Target, a YCII-related domain-containing protein from Actinomycetes: MSQYLILLYEDEGAYANAGQDVMNEVLQAHTTFGEKNASAVQGGNGLEPTGSATSIRSDGAGGFTVTDGPFAETKEALGGYYLVDAADLDEAIAIAKQVPARFGGVEVRPIMVFS

Starting design, a 71-residue minibinder: SVDLEMLSPEGMRRLISLAFQGIAPPAIAEFIKIASEYEKEKESGEPDEARIAELEEQLAALQEYILEQAQ

Computed backbone of the complex, before any changes:
Amino acid sequence: MSQYLILLYEDEGAYANAGQDVMNEVLQAHTTFGEKNASAVQGGNGLEPTGSATSIRSDGAGGFTVTDGPFAETKEALGGYYLVDAADLDEAIAIAKQVPARFGGVEVRPIMVFS
Amino acid sequence: SVDLEMLSPEGMRRLISLAFQGIAPPAIAEFIKIASEYEKEKESGEPDEARIAELEEQLAALQEYILEQAQ
């Protein structure tokens, strides 16, 4: 078994402006995903909007620049993640295809393995 | 009287967070279903008070169970 991070990227404007019915569908989709993949999913969280983010960059001289907002401004911003166990990348991709990302998509990133 | 905090906008955000964490997915799914029935009954032209009370009791029990699983 190897571990993979599934990163959800979604249009925050579309997500925030969705009505109650859409939000109920999103919630049900995440619960269905969690039920179907309970043995593989080891953790996950939804993230607060990018307006709550703080970005920190080295200035190359031992100091830091600290700014409000996300590290990169994108139309589809990081909004949540799942941590999953899978036998290989193909299985991780199959799991990731089940993740609801109605206003964007997902990225699968293998987690470093050490012996 | 029953306090149904999970029906508020903040409660909905809490439920989404718990869903991401894999906490109590069948109970969350049932809570959404009952909440929809509850809102429909409350907004109907002829609300049935006995049914409203029953739905509130079911929601309170689900809410308590979900919060317990989140401990």

The site on the target combines a helical face bearing Leu27, His30 and Thr31, strands bearing Leu8, Asn45 and Tyr82, and a loop bearing Glu48. The binder meets it mainly with helices 1 and 2. All structures and outcomes here are computed rather than measured. Each step makes a change to the binder and compares it with the parent, the best design up to that point.

## Step 1: Phe20Met

Phe20, on binder helix 1, rests against target Leu8, His30, Asn45, Gly46, Gly80 and Tyr82. What happens when it becomes methionine?

Result: Predicted affinity rises sharply, and this variant becomes the parent. Met20 trades target Gly46 for Tyr81, probably because a flexible chain fits the hollow better than a rigid ring. Binder Met12, Arg13 and Arg14 also gain contacts with target Met23, Pro49 and Glu48, respectively.

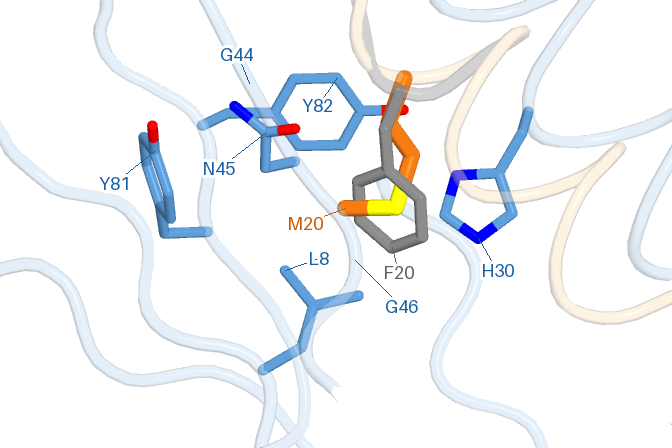
Phe20Met, with the old side chain gray, the new one orange and target residues, including Leu8, His30 and Tyr81, blue. These views use one predicted model apiece and draw its polar contacts as dashes; the text follows the consensus of the predictions, so the two can differ.

## Step 2: Arg14Asn

Arg14, on binder helix 1, forms a salt bridge with target Glu48. How does neutral asparagine compare?

Result: Predicted affinity is about the same, and the parent stays. Asn14 makes no lasting target contact, which suggests that the bridge contributes little.

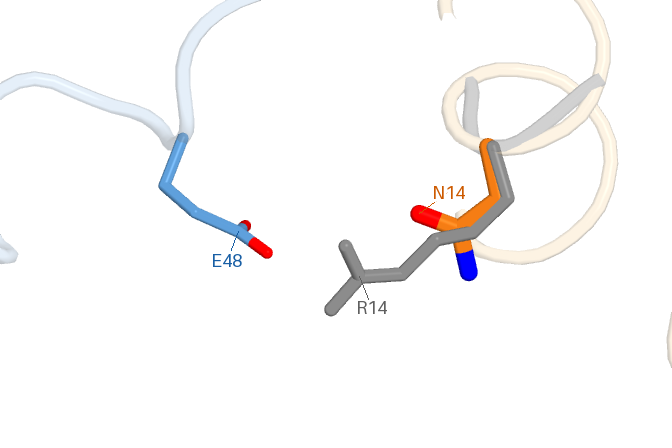
Arg14Asn beside target Glu48.

## Step 3: Ile16Phe

Ile16, on binder helix 1, lies against target Val26, Leu27 and His30. What does phenylalanine do here?

Result: The change is predicted to destabilize the complex and is dropped. Phe16 adds target Met23, but binder Met12 loses target Met23, Asn24 and Leu27. The ring may crowd out its neighbor one helical turn away.

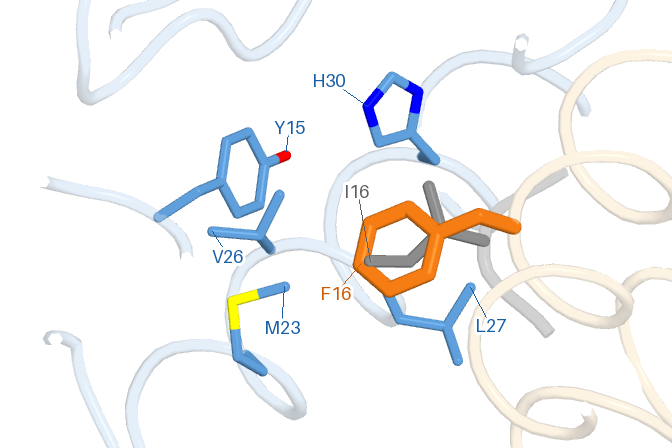
Ile16Phe with target Met23, Val26, Leu27 and His30.

## Step 4: Met20Leu

Binder Met20 touches target Leu8, His30, Asn45, Gly80, Tyr81 and Tyr82. How does leucine, also nonpolar, fare?

Result: This variant is expected to be a weaker binder, so methionine stays. Leu20 misses target Leu8 and Tyr81, probably because its branched chain has less reach.

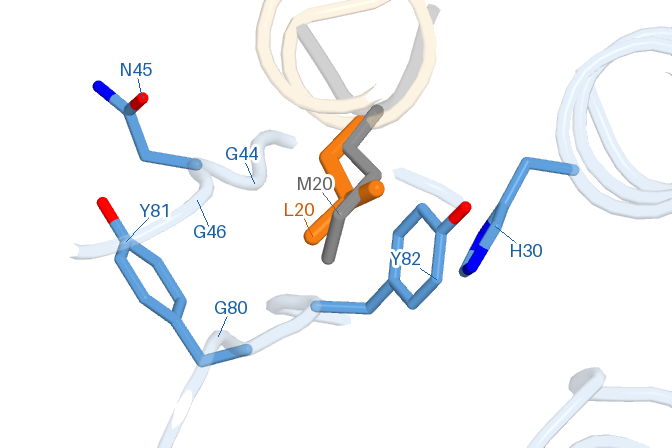
Met20Leu with target His30, Asn45, Tyr81 and Tyr82.

## Step 5: Ile16Trp

What if tryptophan takes the place of binder Ile16 against target Val26, Leu27 and His30?

Result: Predicted affinity falls steeply, and the parent is kept. Trp16 reaches target Tyr15 and Met23 but leaves His30, while binder Met12 loses the same contacts as with phenylalanine. The larger ring seems to worsen the crowding.

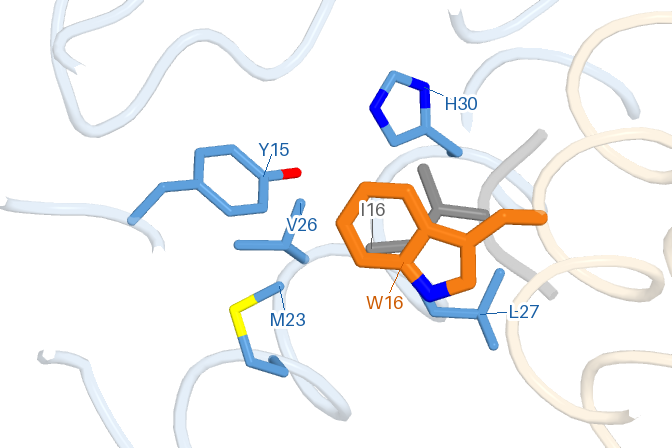
Ile16Trp with target Tyr15, Met23, Val26 and Leu27.

## Step 6: Ala19His

Ala19, on binder helix 1, only grazes target Leu27, His30 and Thr31. What does the larger histidine do?

Result: The design is expected to bind more weakly and is set aside. His19 settles against target Thr31, but binder Arg13 loses target Glu48 and Pro49, and binder Ile28 loses target Leu27. Despite new hydrogen bonds elsewhere, the added bulk may shift the binder into a poorer fit.

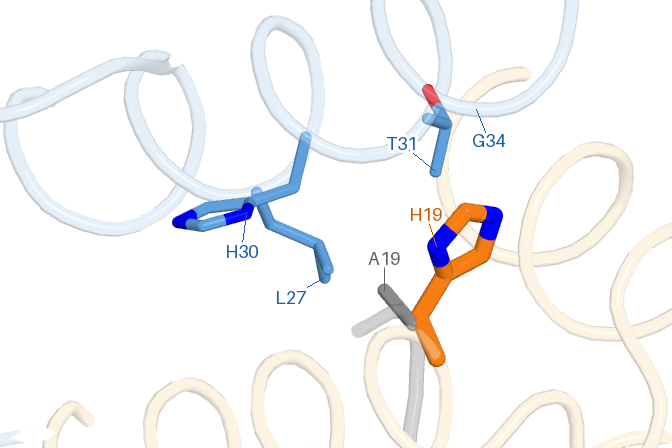
Ala19His with target Leu27, His30 and Thr31.

## Step 7: Ile16Met

Binder Ile16 offers a branched side chain to target Val26, Leu27 and His30. How does unbranched methionine compare?

Result: Predicted affinity falls, so isoleucine remains. Met16 keeps the same partners, yet binder Met12 loses target Met23 and Asn24. As with the rings, a longer side chain appears to disturb the packing next door.

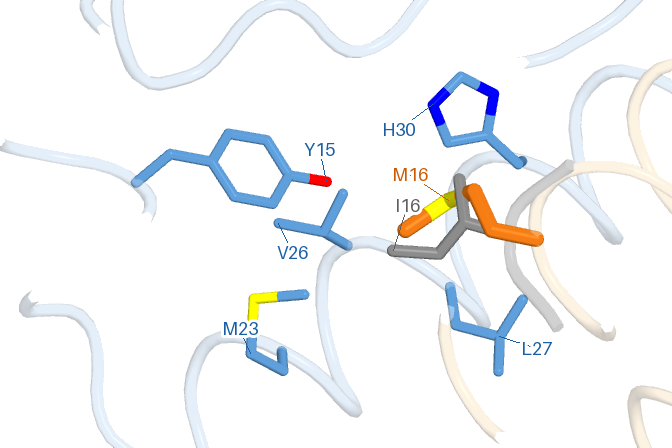
Ile16Met with target Met23, Val26, Leu27 and His30.

## Step 8: Arg14Leu

What happens when binder Arg14, the salt-bridge partner of target Glu48, becomes nonpolar leucine?

Result: The predicted stability of the complex hardly moves, and the parent stays. Leu14 has no persistent partner on the target. Water may compete for the original charges enough to make their pairing worth little.

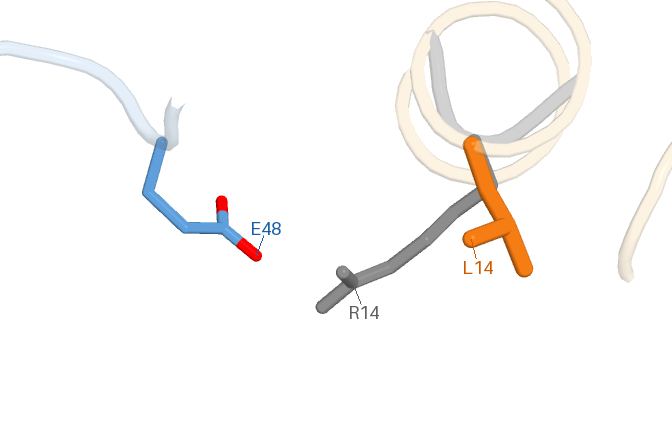
Arg14Leu beside target Glu48.

## Step 9: Met20Glu

Binder Met20 sits among target Leu8, His30, Asn45, Gly80, Tyr81 and Tyr82. How does glutamate, similar in length but charged, fare?

Result: The change is predicted to destabilize the complex greatly and is rejected. No reliable bound arrangement emerges, so new contacts cannot be assigned. The likely cost is stripping water from a charge to bury it in a largely nonpolar hollow.

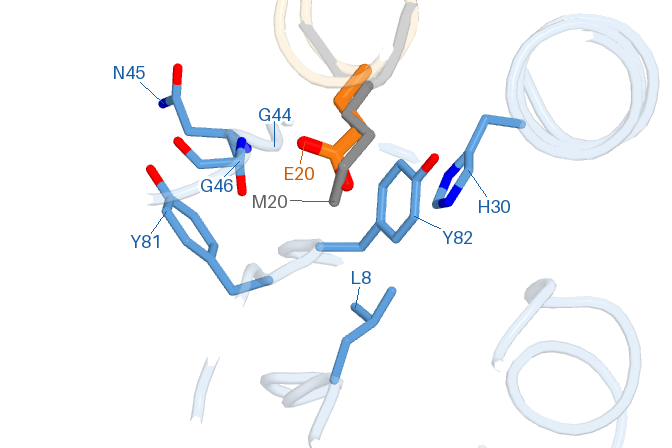
Met20Glu with target Leu8, His30, Tyr81 and Tyr82.

## Step 10: Ile28Ser

Ile28, on binder helix 2, leans on target Leu27. What is the effect of a small, polar serine?

Result: A weaker binder is expected, and Ile28 is retained. Ser28 scarcely reaches target Leu27, binder Met12 loses that residue, and binder Ile32 loses target Gln28. Isoleucine's nonpolar bulk probably supports this whole patch.

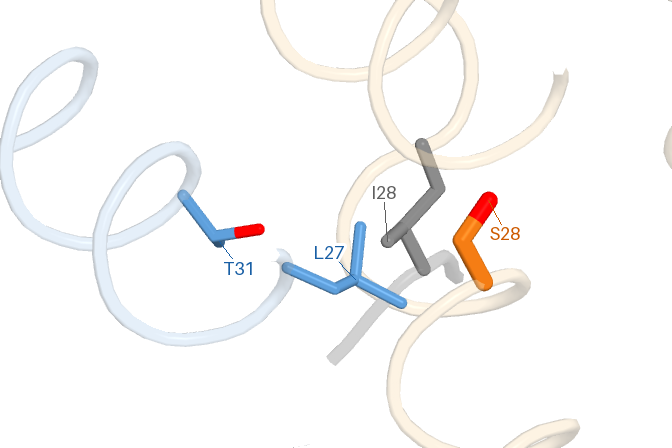
Ile28Ser with target Leu27 and Thr31.

## Step 11: Met20Asn

What if asparagine, an uncharged amide, replaces binder Met20 against target Leu8, His30, Tyr81 and their neighbors?

Result: Predicted affinity falls a long way, and the parent stands. The binder cannot be placed on the target with any certainty. Asparagine is probably too short and too polar to fill the hollow, even without a charge.

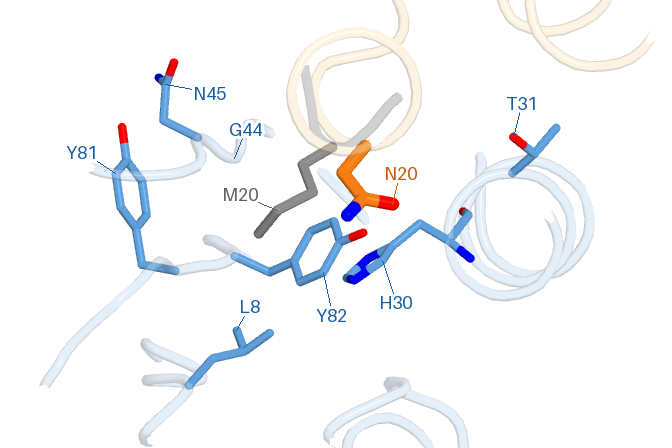
Met20Asn, laid onto the parent's pose, with target Leu8, His30, Tyr81 and Tyr82.

## Step 12: Gln21Val

Gln21, on binder helix 1, lies against target Asn45 and hydrogen-bonds to it. How does valine compare?

Result: Valine is predicted to destabilize the complex and is not kept. It still touches target Asn45, but its side chain cannot form the hydrogen bond, which likely explains the loss.

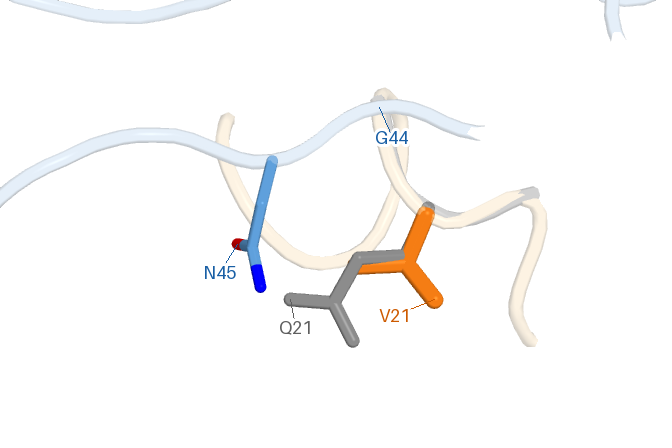
Gln21Val with target Gly44 and Asn45.

## Step 13: Ile32Val

Ile32, on binder helix 2, contacts target Leu27 and Gln28. What does shortening it to valine do?

Result: Predicted affinity holds about level, leaving the parent in place. Val32 keeps target Leu27 and gives up Gln28, so isoleucine's extra carbon seems to bring little net benefit.

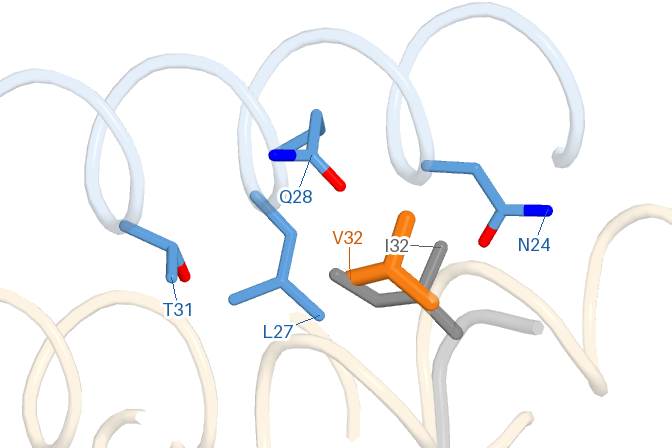
Ile32Val with target Asn24, Leu27, Gln28 and Thr31.

## Step 14: Leu15Ile

Leu15, on binder helix 1, touches target Leu27. What happens with its isomer, isoleucine?

Result: The variant is expected to bind about as well as the parent, which stays. Ile15 also meets target Leu27, suggesting that either nonpolar shape serves.

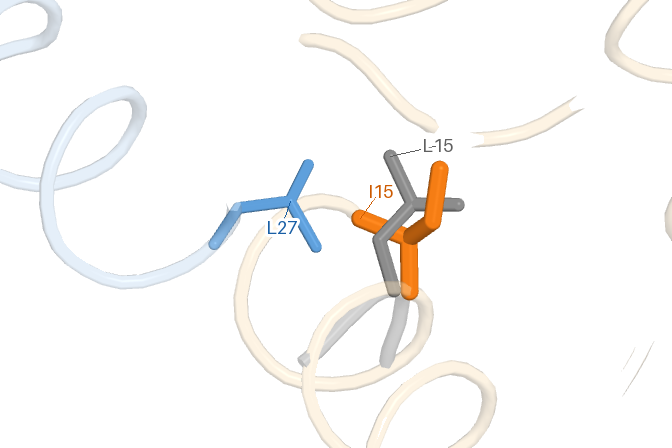
Leu15Ile beside target Leu27.

## Step 15: Ile32Ala

Binder Ile32 rests on target Leu27 and Gln28. What follows from trimming it to alanine?

Result: The change is predicted to stabilize the complex, and the parent now carries Phe20Met + Ile32Ala. Ala32 keeps both partners, while binder Ile28 and Ala29 gain contact with target Thr31. A lone methyl group may let helix 2 settle closer than branched isoleucine or valine allows.

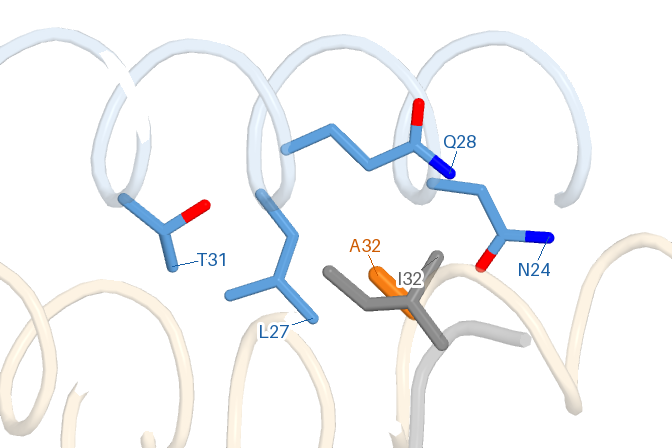
Ile32Ala with target Leu27, Gln28 and Thr31.

## Step 16: Met20Asn

In this parent, binder Met20 still touches target Leu8, His30, Asn45, Gly80, Tyr81 and Tyr82. How does asparagine fare alongside binder Ala32?

Result: A far weaker binder is expected, and Met20 stays. Again no dependable bound structure appears. The adjustment on helix 2 apparently cannot offset a short, polar residue in the hollow.

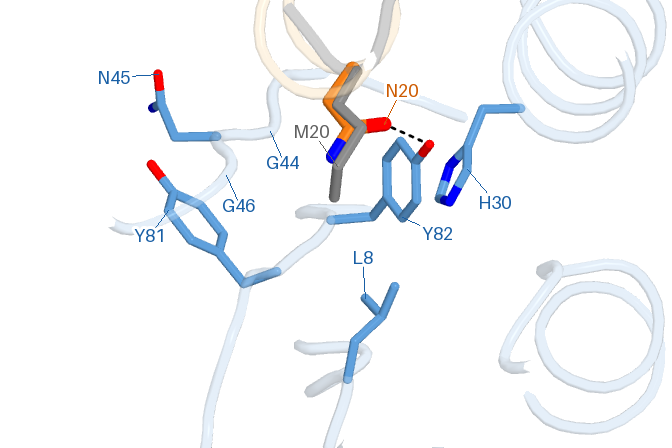
Met20Asn with target Leu8, His30, Asn45 and Tyr82.

## Step 17: Arg14Lys

Binder Arg14 pairs with target Glu48. What does lysine, which is also positive, do?

Result: Predicted affinity is essentially unchanged, and the parent is kept. Lys14 holds no stable target contact despite its charge. Together with asparagine and leucine, it suggests that this salt bridge is dispensable.

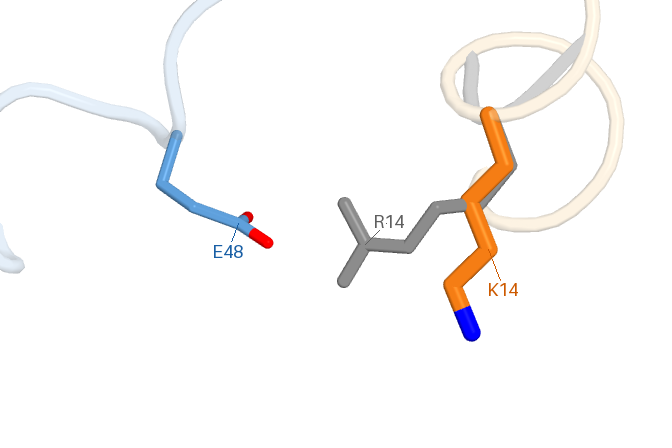
Arg14Lys beside target Glu48.

## Step 18: Ala35Val

Ala35, on binder helix 2, just brushes target Asn24. What happens when it grows to valine?

Result: Predicted affinity rises, and the change is carried forward. Val35 rests against target Asn24, plausibly filling a gap. Hydrogen bonds appear between the backbone of binder Ala32 and target Asn24, and between binder Ser17 and target Asn45. Binder Leu7 replaces binder Glu39 in packing against target Gln20.

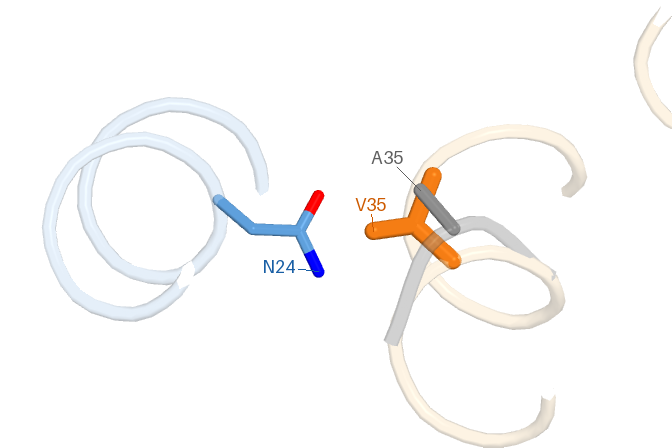
Ala35Val beside target Asn24.

## What does this target want from a binder?

The best design of the series, Phe20Met + Ile32Ala + Ala35Val, is expected to be a far stronger binder than the start, and its interface is predicted with confidence.

Its sequence: SVDLEMLSPEGMRRLISLAMQGIAPPAIAEFAKIVSEYEKEKESGEPDEARIAELEEQLAALQEYILEQAQ

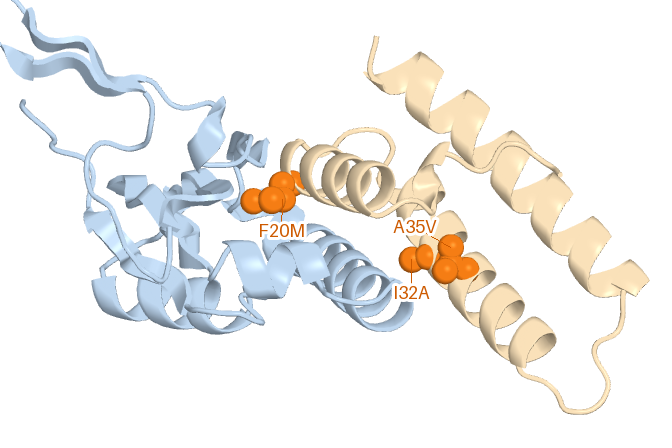
The whole final complex, with the target pale blue, the binder pale orange and the side chains that differ from the start as orange spheres.

On binder helix 1, the predictions favor a long, flexible, nonpolar methionine at position 20, reaching target Leu8 and Tyr81. They also favor compact isoleucine at 16, which appears to leave room for binder Met12, small alanine at 19, and glutamine at 21 to hydrogen-bond with target Asn45. Position 15 accepts leucine or isoleucine, and position 14 tolerates every replacement tried.

On helix 2, they favor nonpolar side chains sized to the target's helical face: isoleucine at 28 against target Leu27 and Thr31, alanine at 32 against target Leu27 and Gln28, and valine at 35 against target Asn24.

The predictions weigh most heavily against glutamate, asparagine or phenylalanine at binder position 20 and tryptophan at 16. They also disfavor leucine at 20, phenylalanine or methionine at 16, histidine at 19, valine at 21 and serine at 28.